# Nanobody designs against an archaeal DUF357 domain-containing protein

Target, a DUF357 domain-containing protein from Archaea: MKLTEELNNEIEKHSIMMDKVFKNIRLLMKEKGFTEFYELALSYYKDSIHFRTKNMLVQSFEALIISWAYIDAGLKLDILELTDDSLKKYFTIE

Starting nanobody (VHH), numbered sequentially along the chain: QVQLQESGGGLVQPGGSLRLSCAASGTSISNSLVGWYRQAPGKERELVASITSDGTAGYAESVEGRFTISRDNVKNTLYLQMNSLKPEDTAMYYCRDFDTNSWGQGTQVTVSS

A model of the two together, with the target as the first chain:
Amino acid sequence: MKLTEELNNEIEKHSIMMDKVFKNIRLLMKEKGFTEFYELALSYYKDSIHFRTKNMLVQSFEALIISWAYIDAGLKLDILELTDDSLKKYFTIE
Amino acid sequence: QVQLQESGGGLVQPGGSLRLSCAASGTSISNSLVGWYRQAPGKERELVASITSDGTAGYAESVEGRFTISRDNVKNTLYLQMNSLKPEDTAMYYCRDFDTNSWGQGTQVTVSS
Repeated sequence: MKLTEELNNEIEKHSIMMDKVFKNIRLLMKEKGFTEFYELALSYYKDSIHFRTKNMLVQSFEALIISWAYIDAGLKLDILELTDDSLKKYFTIE
Repeated sequence: QVQLQESGGGLVQPGGSLRLSCAASGTSISNSLVGWYRQAPGKERELVASITSDGTAGYAESVEGRFTISRDNVKNTLYLQMNSLKPEDTAMYYCRDFDTNSWGQGTQVTVSS
């Protein structure tokens, strides 16, 4: 498998996952500083869509991982909550 | 069973416009990441535009400002409005539902004088 094909597959997988996550996420803490976990995650996800359509695959994947990391951290800190339990398997929450 | 059917292609002069449609059945496109690809003869299929379930759209650099992706959730239909068409836009255009990995059969767009 070519490196670009492998990278495209990873971008697609993470994009599908994150699209589902943003449909099923709730912000529990609304003070400034806490809202950044959601706001930055969403901003990076949107950037990844833009990067992918411009065929900037490395930047797209990087943005997806950063988006995921903000969600994961927010979930561990109880700043964010998933409203669909089936998505918990994608994160490090215990 | 998920089915996607493209329509709206055709022959058009440079500078013209076309609106492509992709009617979906067996899935709701309002809940999916969906997009348009194109493939010109002798070239690889390329992603042209995509739209997230929340409406965030992305565009290939070659079409940004000229093409607009949208969807109608009531009609369960994805659209690609193509303006200021150029000969380089000549290709077979495909819609894709990423969540189900479903593709349409394609609709031909030909831009020539």

All structures and statements about binding here come from computation, not experiment.

## Design 1: A57Q

The change A57Q, in the nanobody's CDR2, was predicted to weaken binding. Neither the starting sequence nor this variant could be placed reliably on the target, so no contacts explained the cost of the longer, polar side chain. The starting sequence remained the current lead.

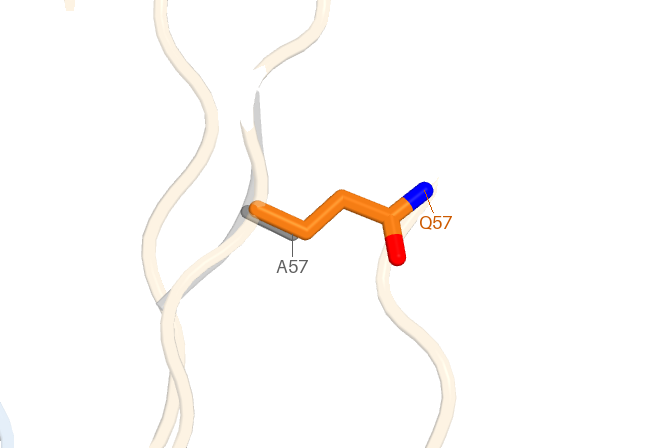
A57Q, with no target residue close enough to draw; close-ups show the old side chain in gray, the new one in orange and target residues in blue. Each close-up shows one of several predicted models, with close polar atoms joined by dashes; the text follows the consensus of the predictions, so the two can differ.

## Design 2: F98K

In CDR3, F98K also weakened predicted binding. It exchanged an aromatic ring for a flexible, positively charged chain, but the binding mode stayed uncertain and offered no explanation. F98 was retained.

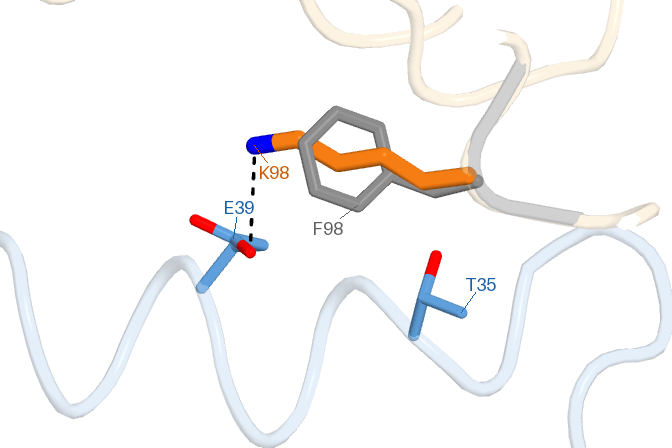
F98K near target T35 and E39, with the old binder superimposed on the new pose.

## Design 3: L33D

Weaker binding was again predicted for L33D, which replaced a hydrophobic CDR1 residue with an acidic one. Without a dependable model of either complex, the cause could not be traced, and the change was dropped.

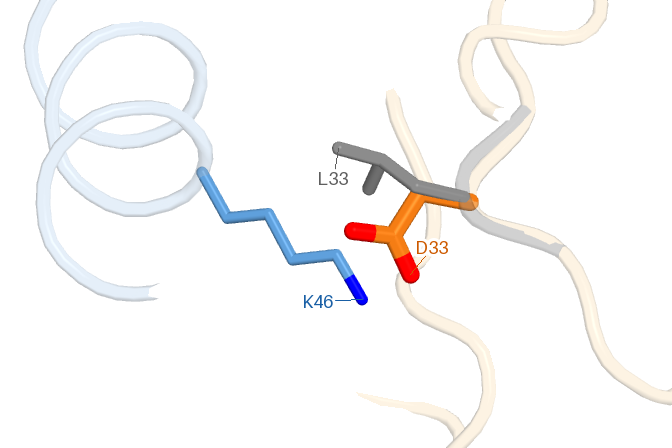
L33D near target K46, with the old binder superimposed on the new pose.

## Design 4: S50P, S53Y and R96Y

Combining S50P and S53Y in CDR2 with R96Y in CDR3 was predicted to weaken binding. The design introduced a rigid proline and two large rings while removing a positive charge. Its position on the target was unresolved, and no single change could be blamed. None was kept.

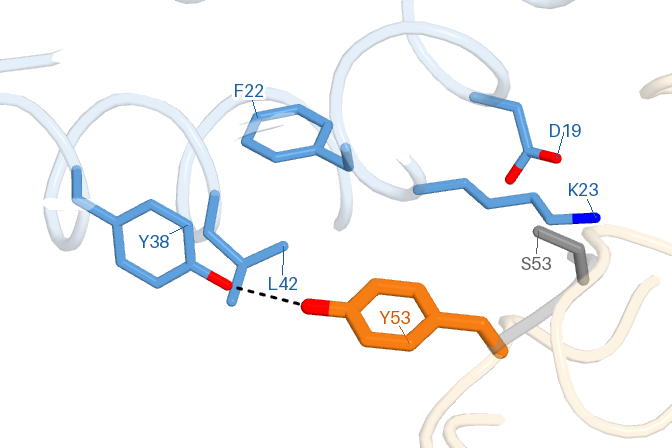
S53Y with target D19, F22, K23, Y38 and L42.

## Design 5: F98T

The CDR3 change F98T was predicted to strengthen binding. The nanobody now took up a well-defined position, with T98 resting against target E12 and I16. Threonine carries both a methyl and a hydroxyl group, which may have suited this pairing of hydrophobic and charged neighbors, although the contacts did not show why phenylalanine had fared worse. This design became the current lead.

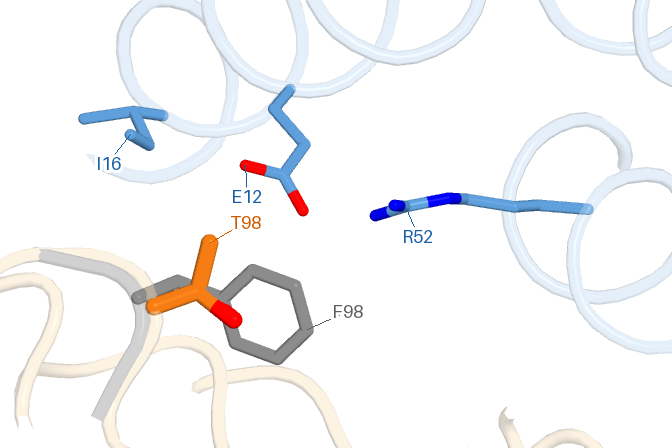
F98T with target E12, I16 and R52.

## Design 6: G58S

Adding a side chain in CDR2 through G58S weakened predicted binding. G58 had only grazed target I49 and T53, yet with serine the complex could no longer be modelled reliably. Glycine may have allowed a close approach or a backbone shape that a side chain hindered, so G58 stayed.

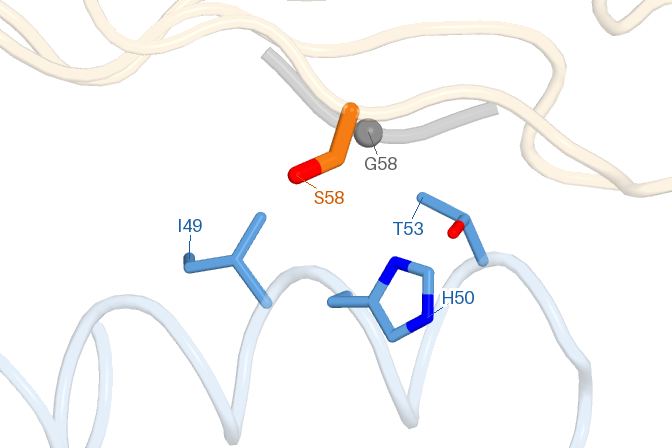
G58S with target I49, H50 and T53.

## Design 7: D99Y

In CDR3, D99Y was predicted to strengthen binding greatly. D99 had placed its negative charge close to that of target D19. Tyrosine removed this pairing, packed against target I16, D19 and K20, and formed hydrogen bonds to target D19 and K23. The gain probably reflected both relief from repulsion and the fit of a ring tipped with a hydroxyl.

Elsewhere, nanobody T56 gained packing against target I49, while nanobody E61 lost its salt bridge to target K54. Y99 was carried forward alongside T98.

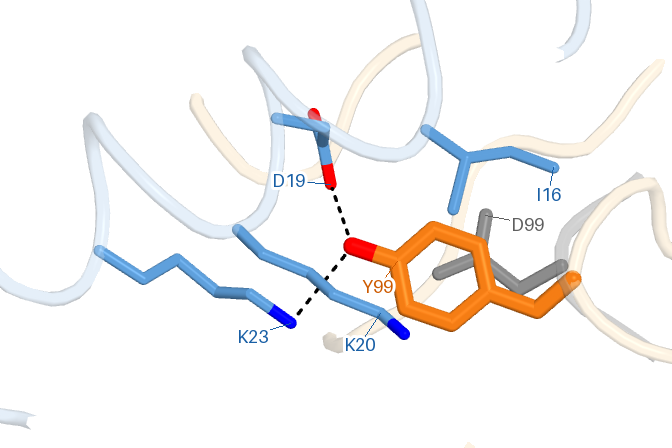
D99Y with target I16, D19, K20 and K23.

## Design 8: D54L, A57T and T98Y

Stronger binding was predicted when D54L and A57T in CDR2 were combined with T98Y in CDR3. D54 had made only marginal contact with target L42 and K46, whereas L54 packed against target F22, a natural hydrophobic partner. T57 preserved alanine's backbone hydrogen bond to target H50, and Y98 lay against target E12 and I16 as threonine had.

Nanobody L33 also gained packing against target S15, and Y99 against target K23. The benefit could not be assigned to one change, and all three entered the current lead.

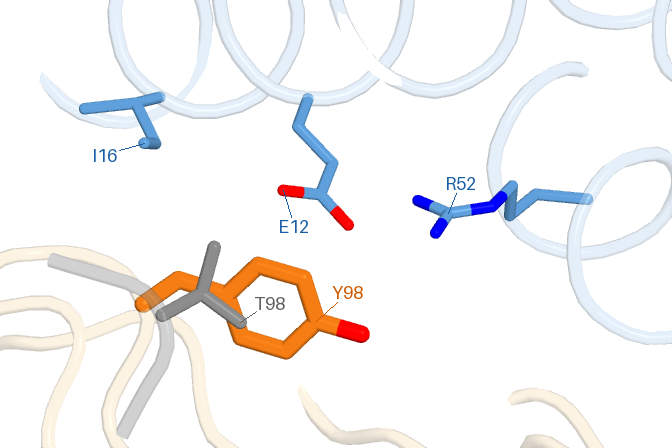
T98Y with target E12, I16 and R52.

## Design 9: L33N, T56V and Y98S

Together, L33N, T56V and Y98S, one in each CDR, were predicted to weaken binding. N33 merely brushed target S15, I16, D19 and Y45, where leucine had packed against S15. The small S98 likewise kept only a faint touch on target E12 and I16. V56, similar in shape to threonine, still packed against target K46 and I49.

Nanobody T52 lost its packing on target Y45, and nanobody N31 and S53 lost backbone hydrogen bonds to target K23 and D19, respectively. The interface seemed to have loosened broadly, and the set was discarded.

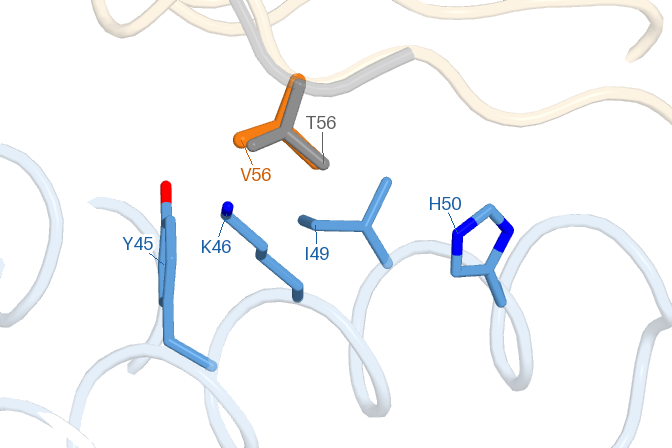
T56V with target Y45, K46, I49 and H50.

## Design 10: T52S

Although conservative, T52S in CDR2 was predicted to weaken binding sharply. T52 had nestled against target Y45 and I49, and the serine variant had no dependable binding mode. Serine lacks only threonine's methyl group, which suggested that this group filled an important hydrophobic space. T52 was retained.

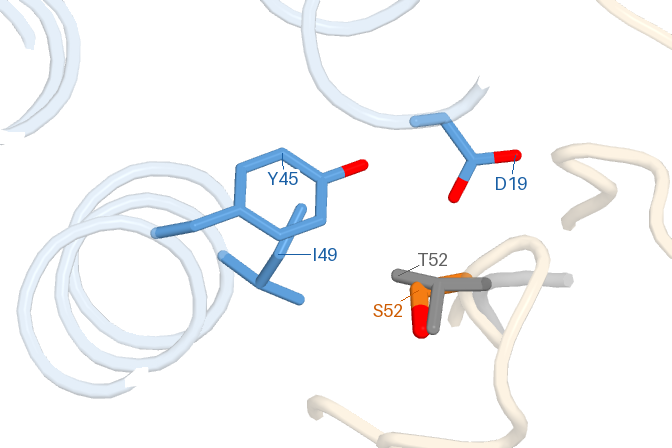
T52S with target D19, Y45 and I49, the variant superimposed on the earlier design's pose.

## Design 11: S30L

A large loss of predicted binding followed S30L in CDR1. S30 had made no consistent contact with the target, so the contacts did not explain why the leucine variant could not be placed with confidence. An effect on loop shape was possible, and the current lead kept S30.

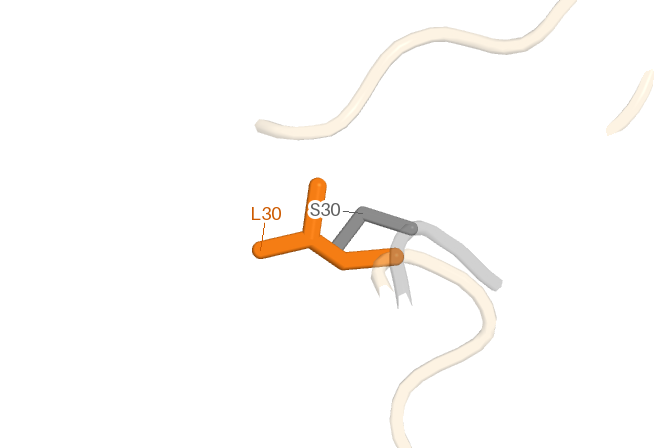
S30L superimposed on the earlier design's pose, with no target residue close enough to draw.

## Design 12: G55D and Y98T

Pairing G55D in CDR2 with Y98T in CDR3 left predicted binding essentially unchanged. Neither residue at position 55 engaged the target consistently, and T98 met target E12 and I16 as tyrosine had. Packing of nanobody L33 on target S15 and of Y99 on target K23 disappeared without an evident net cost. The current lead stood.

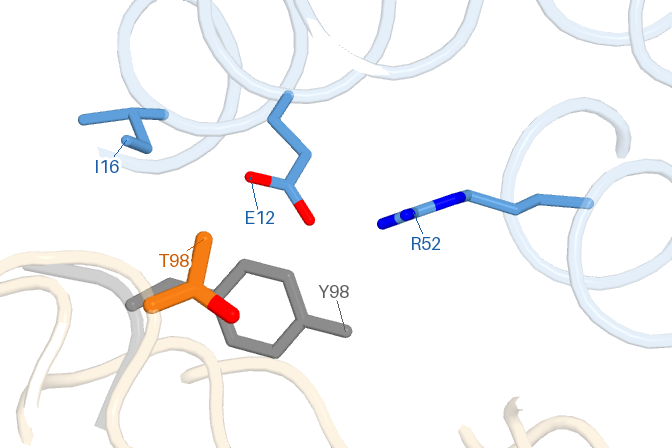
Y98T with target E12, I16 and R52.

## Design 13: S53H, L54R and G58A

The CDR2 changes S53H, L54R and G58A were predicted to weaken binding severely. S53 had hydrogen-bonded to target D19 through both backbone and side chain and packed against target K23. L54 had rested on target F22, and G58 had skimmed target I49, H50 and T53. The variant had no reliable placement. Crowding at positions 53 or 58 and a charge beside target F22 were all plausible but inseparable causes, and none of the changes was adopted.

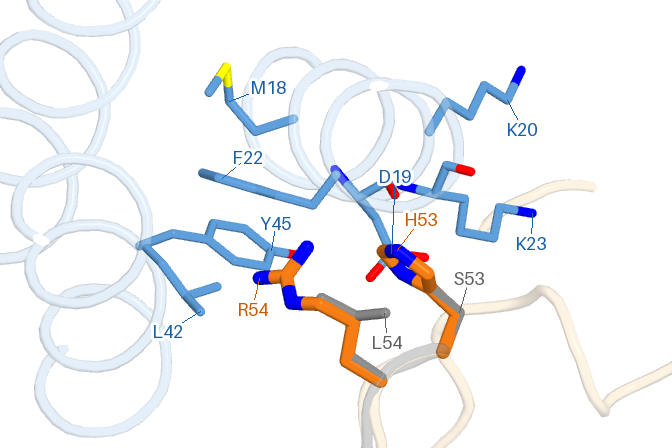
S53H and L54R with target M18, D19, K20, F22, K23, L42 and Y45, the variant superimposed on the earlier design's pose.

## Design 14: S32G and Y98T

With S32G in CDR1 accompanying Y98T in CDR3, binding was predicted to weaken. Position 32 still lightly touched target D19 and position 98 still packed against target E12 and I16, but nanobody Y99 lost its packing on target K23. That contact had also vanished in design 12 without a net penalty, so added loop flexibility from glycine was a possible, unproven cause. Both changes were set aside.

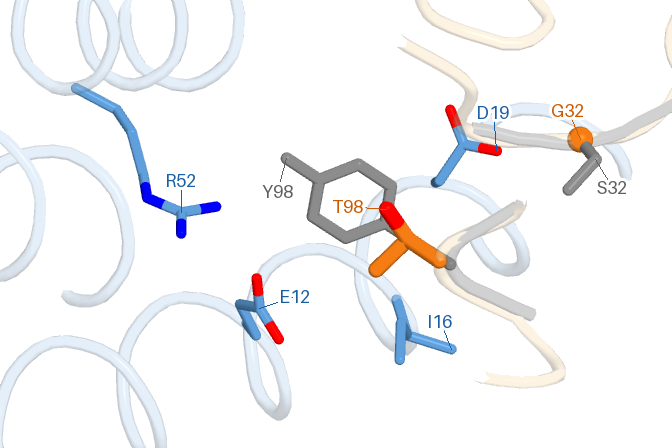
Y98T and S32G with target E12, I16, D19 and R52.

## Design 15: N31D and G55D

Introducing two aspartates, N31D in CDR1 and G55D in CDR2, was predicted to strengthen binding. N31 had packed against target K23 and hydrogen-bonded to it through backbone and side chain. D31 kept the backbone bond and formed a salt bridge with the lysine, while D55 made no lasting target contact. The charge pair was the likelier source of the gain, though N31D was not tested alone. Both changes joined the current lead.

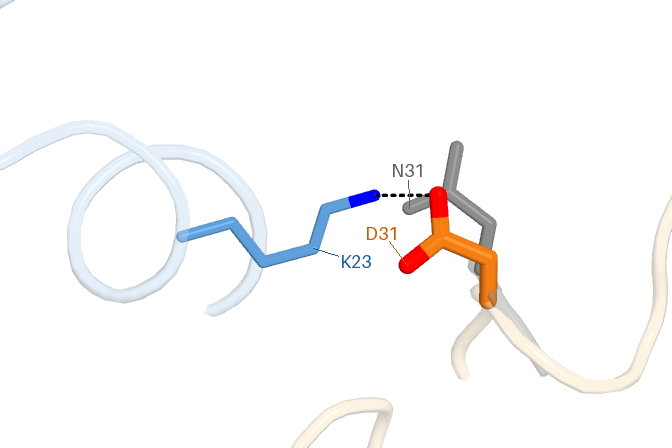
N31D with target K23.

## Design 16: S32R

The CDR1 change S32R was predicted to weaken binding markedly. Serine had sat at the edge of target D19, but arginine formed no salt bridge with it, nor any stable target contact. The nanobody shifted, losing the packing of T56 on target I49 and of Y99 on target K23. The long side chain was apparently hard to accommodate, and S32 was kept.

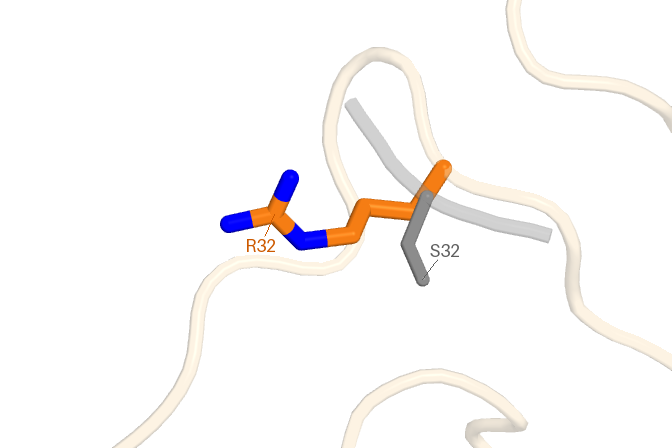
S32R, with the old binder superimposed on the new pose and no target residue close enough to draw.

## The resulting nanobody

Design 15 was the best overall, with a confidently modelled interface and much stronger predicted binding than the start. It carried N31D, D54L, G55D, A57T, F98Y and D99Y.

Its sequence: QVQLQESGGGLVQPGGSLRLSCAASGTSISDSLVGWYRQAPGKERELVASITSLDTTGYAESVEGRFTISRDNVKNTLYLQMNSLKPEDTAMYYCRDYYTNSWGQGTQVTVSS

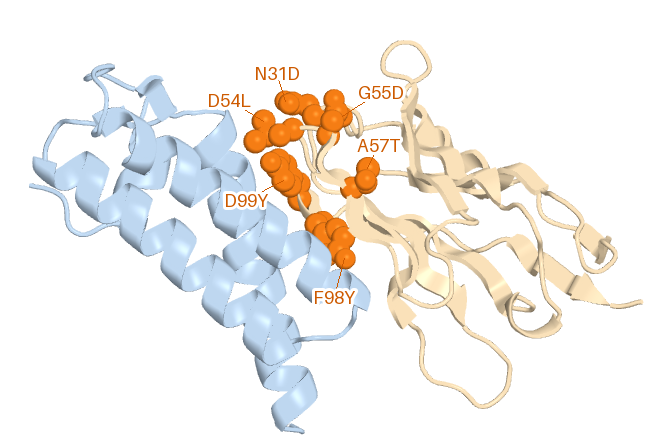
The whole final complex, with the target in pale blue, the nanobody in pale orange and side chains that differ from the start as orange spheres.

## What the predictions favored against this target

The predictions favored a nanobody that surrounded D19 and K23 on the target's helical surface with complementary groups: tyrosine at 99 for packing and hydrogen bonds, a small hydroxyl-bearing serine at 53, and aspartate at 31 for a salt bridge. Nonpolar contacts came from nanobody T52 on target Y45 and I49, L54 on target F22, T56 on target K46 and I49, and L33 on target S15. Either tyrosine or threonine at 98 covered target E12 and I16.

Further modelled support, not tested individually, came from salt bridges joining nanobody R96 to target E12 and nanobody E64 to target K54. Backbone hydrogen bonds linked nanobody T57 to target H50 and Y59 to target T53 and K54. In the framework, L47 packed against target R52 and T53, and E61 against target K54.

The predictions disfavored an acidic residue at 99 beside target D19, loss of the methyl group at 52, and the larger side chains tried at 30, 32 and 58. Those last three positions made little or no target contact, yet were best left small, as serine, serine and glycine.